# Sequence substitutions in a minibinder against a DUF1285 protein

The target was a DUF1285 domain-containing protein from Bacillota.

Target sequence: MYITEIKIGRDGKWYANGNEMFRLPIVNLFARHLERDENGGYYIHLREETFPVVVEDAPFYAIGIDESQEDLTLVFHDRQEMKITEPMKIHFVGDVPYITFRWEGDTRLSRGVYWRMSEYFEQRGDDIYIVPPKKN

Starting binder sequence: MISKEIEKALEKLEEELEEVYEKMANGGLSEDEAVEAIEGLFDKFYDKFPDNAKEIFQIVLSHLVDPSQR

The predicted pose of the binder on its target:
Amino acid sequence: MYITEIKIGRDGKWYANGNEMFRLPIVNLFARHLERDENGGYYIHLREETFPVVVEDAPFYAIGIDESQEDLTLVFHDRQEMKITEPMKIHFVGDVPYITFRWEGDTRLSRGVYWRMSEYFEQRGDDIYIVPPKKN
Amino acid sequence: MISKEIEKALEKLEEELEEVYEKMANGGLSEDEAVEAIEGLFDKFYDKFPDNAKEIFQIVLSHLVDPSQR
């Protein structure tokens, strides 16, 4: 099958020619190599090759949280992890919360993750921040 | 136009990619090991056949989908 479209859906899942990509190791590989051009378009970049990626909402989607460590760690659908080590602003579009991994507001929080993180929320002016526990 | 050598290389790449998934499904590789193996396969074939990088990339892209959906 010749692939003509790669899409990251509103659910954070990856699709190839409209078919859900179930092979998460390849999703992880491609997500690690995701880049954004000057016009806000996304593409996979491996060696000298690029392939455009259609993003319906956000390129990253946090579906899990690990609080058992000293750090507050988010787990993405694509299996990447993000440690929150400094206060992080939540960007809202309507009622939908986003945070920043590589590009401002590029990571959507699942409803479950958002709810579980609420104990770390601090109001700072008109904004809400996720403030991780101090390591000391 | 794809040479016979390239056709065989692409078939081999497909076989090796499928072997990675079979090993992972059987518990013989972790997810992290599978990711490294897949990237290693891409790099290996890319280095051997740089003029066919697009075809090699397409093989990896096409293996994103469960075989039952291909």

All structures and outcomes were computed rather than measured, with each substitution judged from the predicted interface.

## 1. E31H and L61I

The first design combined E31H in binder helix 2 with L61I in helix 3, and predicted binding was essentially unchanged. Histidine gave up a salt bridge to target R79 but lay against target L24, P25, N28 and R79, possibly an even trade. Isoleucine met the same hydrophobic target residues as leucine had: I3, I6, F30 and F51. The starting sequence remained the best design so far.

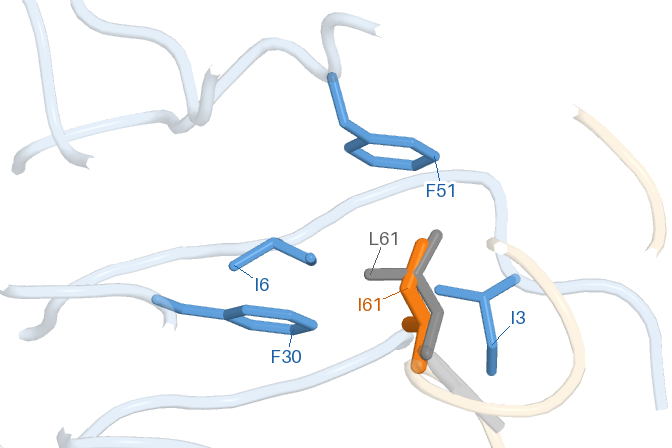
Binder L61I among target I3, I6, F30 and F51, with the old side chain in gray, the new one in orange and target residues in blue. Dashes in these pictures mark polar contacts in a single prediction; the text follows the consensus of the predictions, so the two can differ.

## 2. Y46H

Y46H, in helix 2, made little difference to predicted binding and was not kept. The tyrosine had rested against target R47 and E48 and formed a hydrogen bond to the E48 backbone. The smaller histidine retained only the R47 contact, suggesting that this hydrogen bond was dispensable.

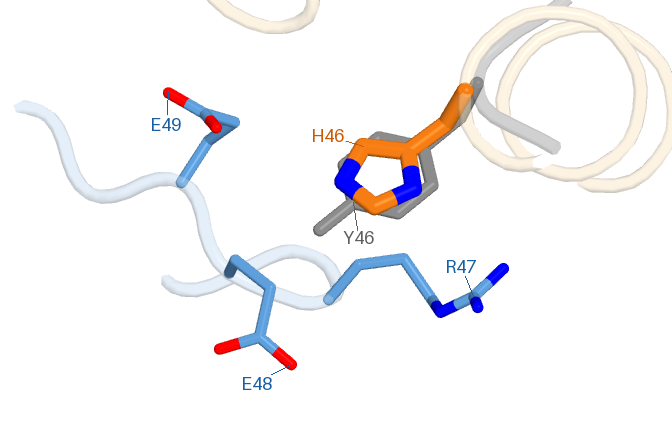
Binder Y46H beside target R47, E48 and E49.

## 3. A34M and A53V

With A34M in helix 2 and A53V in helix 3, the binder was predicted to bind far more weakly, and both were discarded. Each position kept its partner, target P25 and E49 respectively, while binder Y46 lost its hydrogen bond to target E48. These small shifts did not explain so large a drop. One or both alanines may have occupied spaces too tight for a larger side chain.

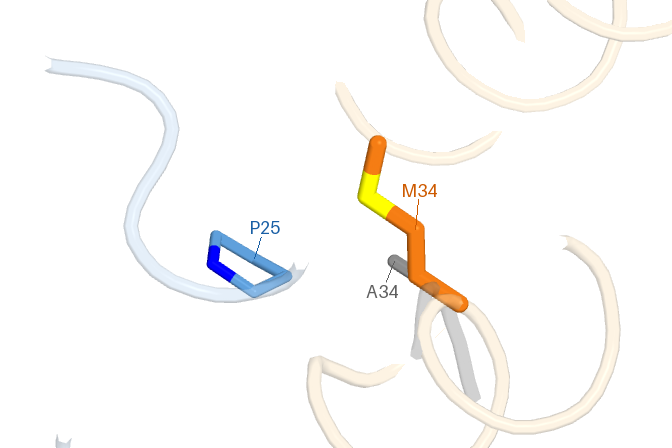
Binder A34M next to target P25.

## 4. E31R and D43L

The helix 2 pair E31R and D43L came out behind the starting sequence in the prediction. Binder E31 and D43 had formed salt bridges with target R79 and R47, respectively. Both replacements still touched those arginines, but R31 brought like charges together and L43 offered no charge at all. Poorer charge complementarity was a likely cause, although the cost could not be assigned to either substitution.

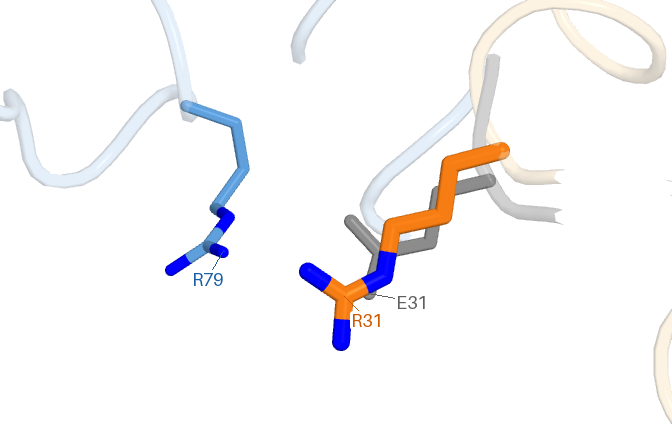
Binder E31R next to target R79.

## 5. Y21R and D66T

Introducing Y21R in helix 1 and D66T in the C-terminal loop reduced predicted binding, so neither was retained. The tyrosine had covered target R23, P25 and I26, whereas arginine reached only the similarly charged R23. Threonine grazed that same residue, where aspartate had made no lasting contact. The salt bridge from binder E18 to target R23 also disappeared, as did the backbone hydrogen bond from binder L64 to target F22. Repulsion and lost ring packing plausibly contributed.

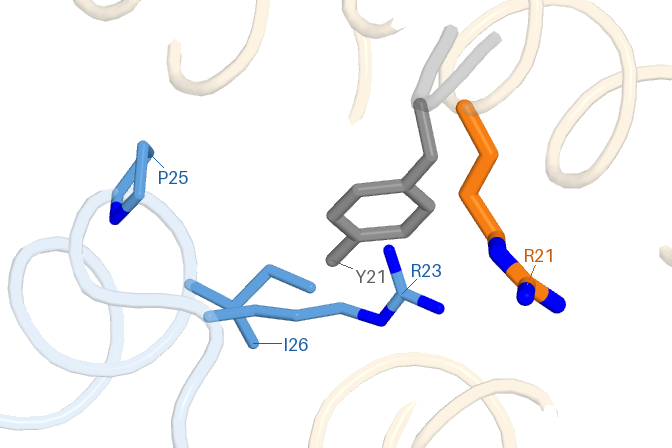
Binder Y21R with target R23, P25 and I26.

## 6. F57K and Q69F

Together, F57K in helix 3 and Q69F in the terminal loop were expected to hurt binding and were set aside. Binder F57 had nestled among target F30, I44, L46, E49 and F51. Lysine formed a salt bridge to target E49 and a hydrogen bond to the T50 backbone, but of the hydrophobic partners it kept only F51. Binder residue 69 exchanged a glancing contact with target N19 for a hydrogen bond from its backbone to target R23. The new polar bonds apparently could not replace an aromatic ring in a hydrophobic patch.

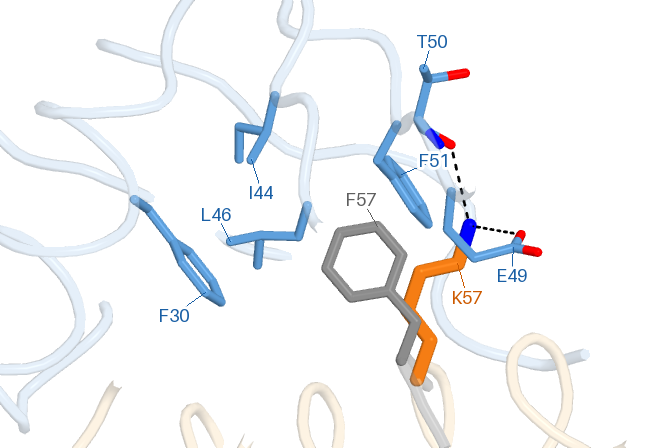
Binder F57K among target F30, I44, L46, E49, T50 and F51.

## 7. V65I

The loop substitution V65I left predicted binding about level, and the starting sequence stood. Both valine and isoleucine leaned on target M1, so the extra methyl group found no new partner. A salt bridge appeared between binder D32 and target R32, but it had also arisen in designs that fell behind and seemed a poor guide to outcome.

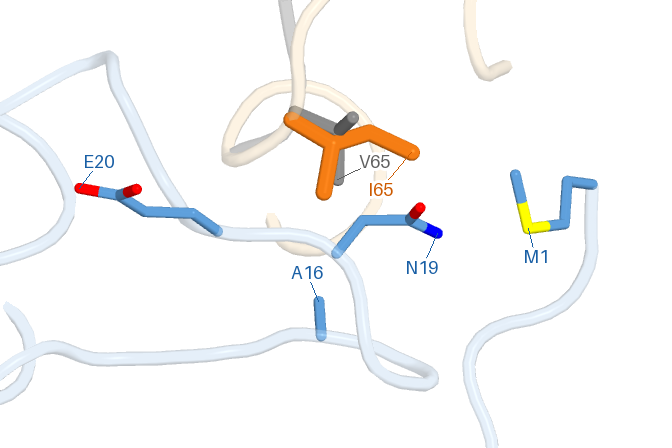
Binder V65I near target M1, A16, N19 and E20.

## 8. E18K and F42H

A design carrying E18K in helix 1 and F42H in helix 2 was predicted to bind more weakly and was dropped. Reversing the charge at position 18 removed the salt bridge to target R23 and left no stable contact. Histidine kept the phenylalanine's partners, target L46 and R47, but presented a smaller, more polar ring to them. The salt bridge from binder K54 to target E49 was also lost. Either substitution could have been responsible.

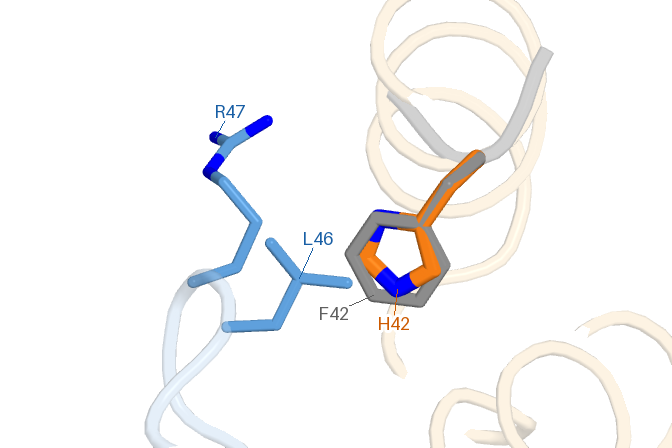
Binder F42H beside target L46 and R47.

## 9. E39N and D43K

E39N and D43K, a turn apart on helix 2, lowered predicted binding relative to the starting sequence. Asparagine stayed against target L29 but lacked the longer glutamate's hydrogen bond to target H33. Lysine replaced the salt bridge to target R47 with a close approach of two positive charges. As in design 4, the decline accompanied removal of binder D43, though again alongside another change.

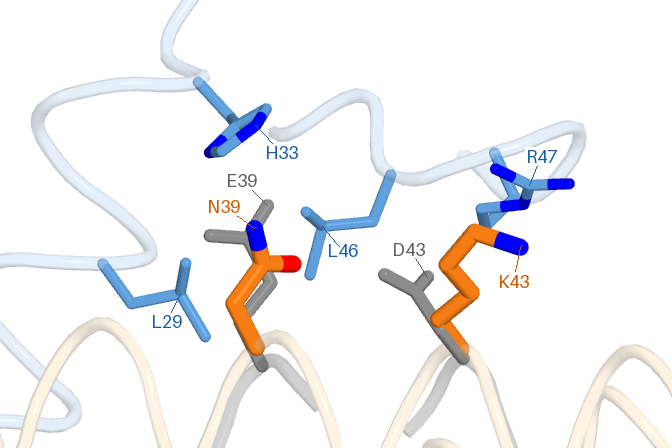
Binder E39N and D43K with target L29, H33, L46 and R47.

## 10. Q58L and V65I

When Q58L in helix 3 was paired with V65I, the prediction scarcely moved, and the pair was not adopted. Glutamine had contacted target Y2 and I3 and formed a hydrogen bond to the I3 backbone, while leucine made no persistent contact. Binder residue 65 shifted from target M1 to I3 and A16, perhaps making up for the packing lost at position 58.

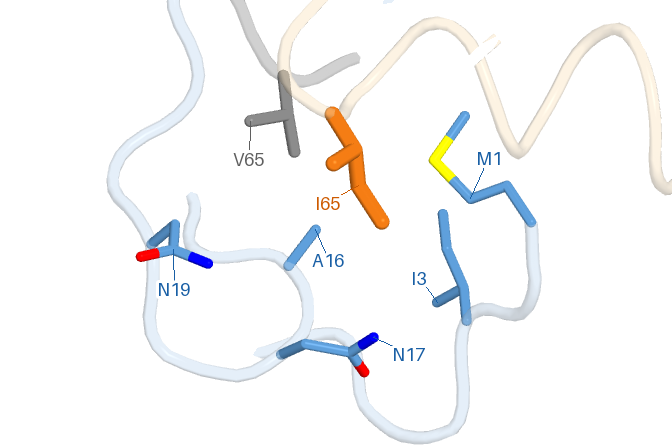
Binder V65I near target M1, I3, A16, N17 and N19.

## 11. Q58L

On its own, Q58L reduced predicted binding, leaving the starting sequence as the best design so far. Leucine now touched target F51 in place of Y2 and I3, and its side chain could not form the hydrogen bond to the I3 backbone. This pointed to a useful role for the glutamine amide, and supported the idea that V65I had compensated in design 10.

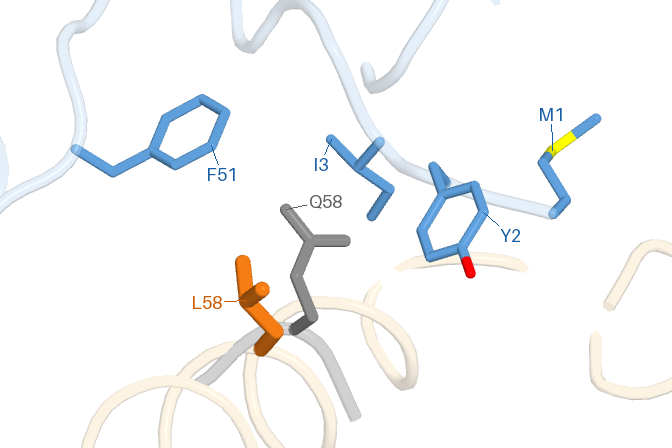
Binder Q58L with target M1, Y2, I3 and F51.

## 12. S62Q and V65N

Combining S62Q in helix 3 with V65N in the loop improved predicted binding, and this became the best design so far. Serine had only brushed target M1 and I3, whereas the longer glutamine lay along M1 and formed a hydrogen bond to its backbone. Asparagine relinquished the valine's contact with target M1 and skimmed I3 and N19. The new hydrogen bond was a plausible source of the gain, but the two substitutions were not tested separately.

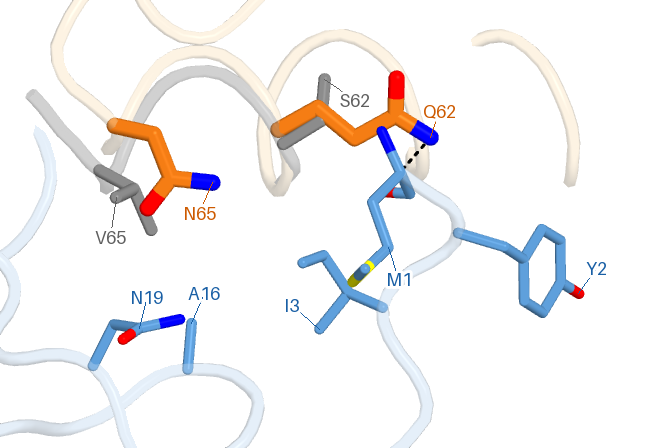
Binder S62Q and V65N with target M1, Y2, I3, A16 and N19.

## 13. Y21F and Y46L

Added to design 12, Y21F and Y46L had no clear effect on predicted binding and were not carried forward. In that background binder Y21 touched only target R23, and phenylalanine extended the contact to P25 and I26. Leucine kept target R47 but lost both the packing and the hydrogen bond at E48, much as histidine had in design 2. The substitutions may each have been neutral, or may have offset one another.

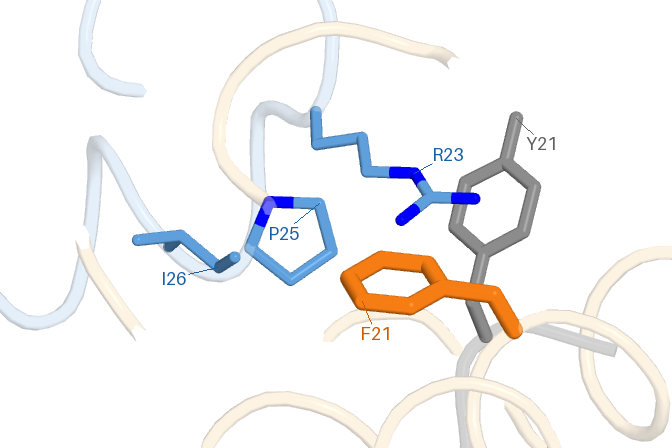
Binder Y21F beside target R23, P25 and I26.

## 14. E31F

The single substitution E31F came out ahead in the prediction and joined S62Q and V65N in the best design so far. In place of the salt bridge to target R79, the ring spread across target L24, P25, N28 and R79. Histidine had reached the same residues in design 1, alongside L61I, without a gain. The benefit therefore seemed to depend on covering this patch with a larger, less polar ring.

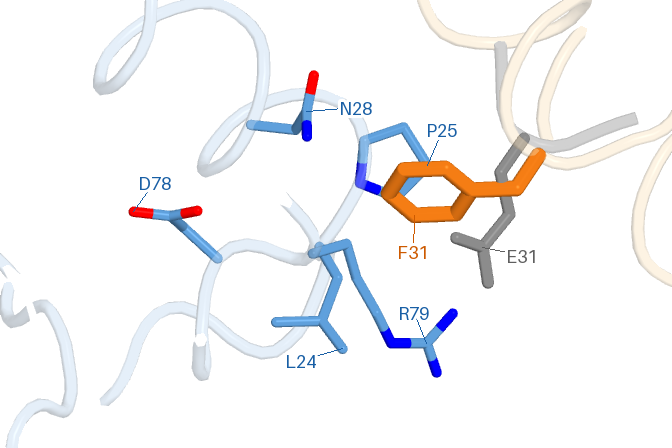
Binder E31F among target L24, P25, N28, D78 and R79.

## 15. E39S and D43W

E39S with D43W gave a binder predicted to bind more weakly than design 14, which was retained. Serine still met target L29 but lost the hydrogen bond to H33. Tryptophan lay against target L46 and R47 at the expense of the salt bridge, and binder F42 lost its own contact with R47. Trading an acid for an aromatic ring had helped at position 31, but did not pay off in this pair.

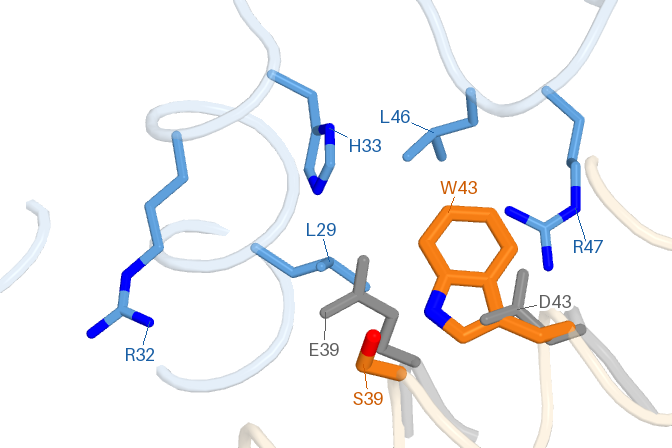
Binder E39S and D43W with target L29, R32, H33, L46 and R47.

## 16. Y46F and D47A

The adjacent helix 2 substitutions Y46F and D47A were expected to hurt binding, and neither was kept. Phenylalanine contacted target L46 and R47 but had no hydroxyl to bond with the E48 backbone. Alanine reduced a salt bridge with target R47 to a marginal contact. Because designs 2 and 13 had tolerated loss of the tyrosine's hydrogen bond, the missing acid was the likelier cause.

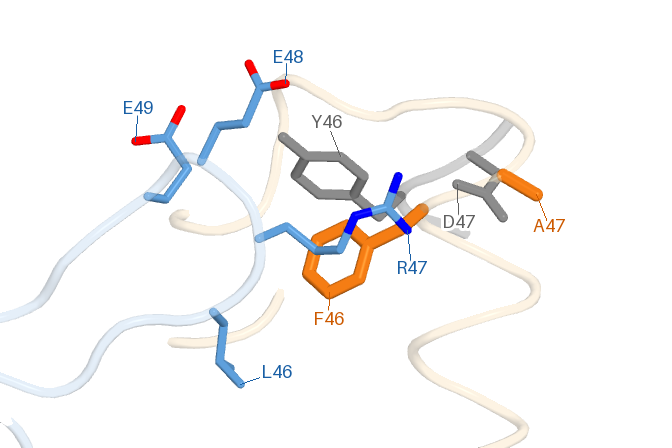
Binder Y46F and D47A beside target L46, R47, E48 and E49.

## 17. Q58F

Q58F fell behind design 14 in the prediction and was rejected. The ring kept contact with target Y2 and I3 and added M1, but the hydrogen bond to the I3 backbone was gone. Binder Q62 also lost its bond to the target M1 backbone. Taken with design 11, this suggested that hydrophobic contact at position 58 was a poor substitute for hydrogen bonding to the target's N-terminal backbone.

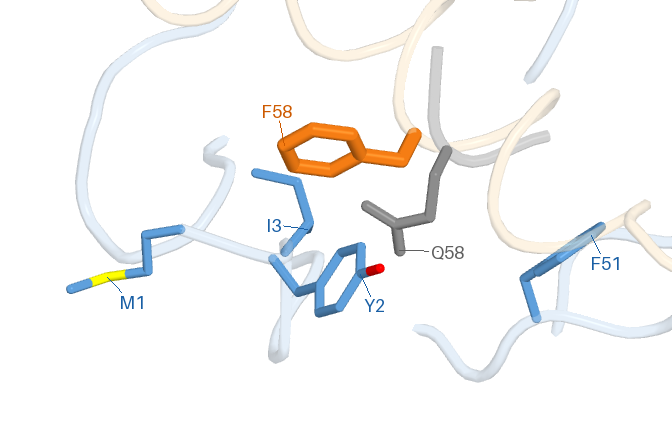
Binder Q58F with target M1, Y2, I3 and F51.

## 18. Y21F and L64A

With Y21F in helix 1 and L64A just beyond helix 3, the binder was predicted to bind more tightly, making this the best design so far. Phenylalanine preserved the tyrosine's contacts with target R23, P25 and I26. In design 14, binder L64 had rested on target A16 and M21. Alanine instead met target M21 and I26, and its backbone formed hydrogen bonds with those of target F22 and R23. The smaller side chain may have let the two main chains pair more closely, although a contribution from Y21F could not be excluded.

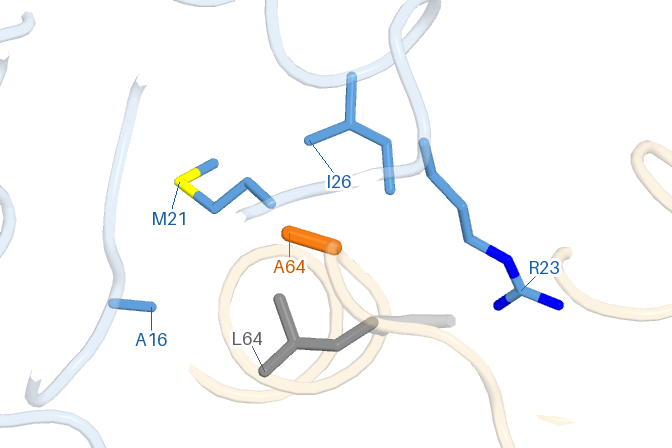
Binder L64A near target A16, M21, R23 and I26.

## 19. E39W

E39W left predicted binding effectively unchanged from design 18 and was not adopted. Tryptophan kept the contact with target L29, lost the hydrogen bond to H33 and reached target L46 and R47. Either that bond mattered little or the added packing replaced it, which the shorter asparagine and serine of designs 9 and 15 had not been able to offer.

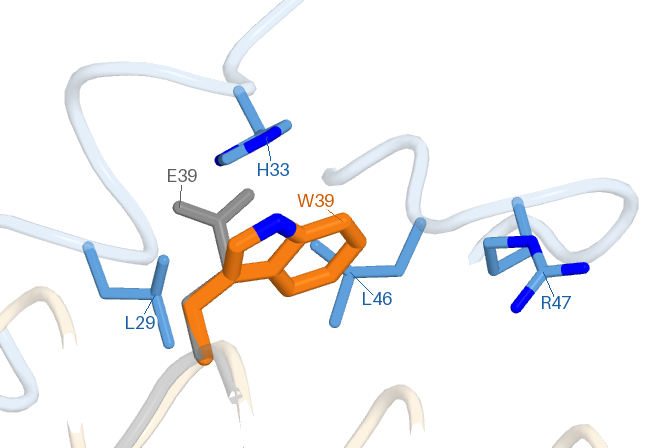
Binder E39W with target L29, H33, L46 and R47.

## The final design and the target's preferences

Design 18 was the best overall. It carried Y21F, E31F, S62Q, L64A and V65N, had a confidently modelled interface, and was predicted to bind far more tightly than the starting binder.

Final binder sequence: MISKEIEKALEKLEEELEEVFEKMANGGLSFDEAVEAIEGLFDKFYDKFPDNAKEIFQIVLQHANDPSQR

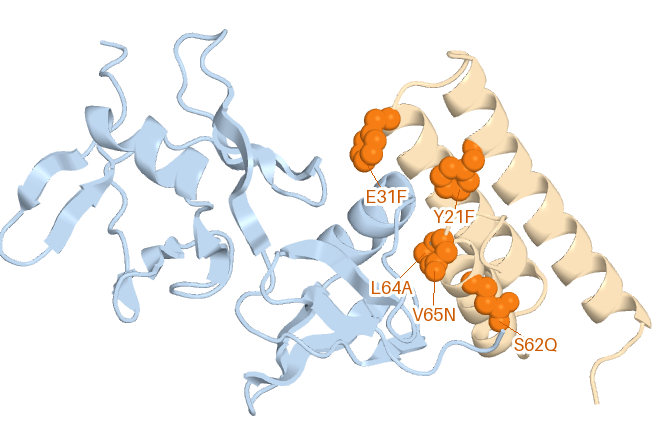
The whole final complex, with the target in pale blue, the binder in pale orange and the side chains that differ from the start as orange spheres.

The predictions favored nonpolar cover for two parts of the target. Binder F21, F31, V35 and I38 lay along the target helix spanning L24 to L29, where phenylalanine at position 31 gave the only gain traced to a single substitution. Binder F57 and L61 covered the hydrophobic patch around target F30 and F51. Designs with a positive charge at binder position 21, 31 or 57 fell behind, as did the one with histidine at 42, although each carried a second change.

Around this core, the predictions favored acids facing target arginines, with binder E18 opposite R23 and binder D43 and D47 opposite R47. Every design that removed one of these lost ground, again always in a pair of substitutions. Hydrogen bonds to the target backbone also appeared valuable: glutamines at binder positions 58 and 62 engaged target I3 and M1, and alanine at 64 accompanied main-chain pairing with target F22 and R23.

Binder positions 39, 46 and 65 tolerated some variation. The predictions argued against replacing binder Q58 alone with a hydrophobic residue, and most strongly against enlarging binder A34 and A53 together, where small side chains faced target P25 and E49.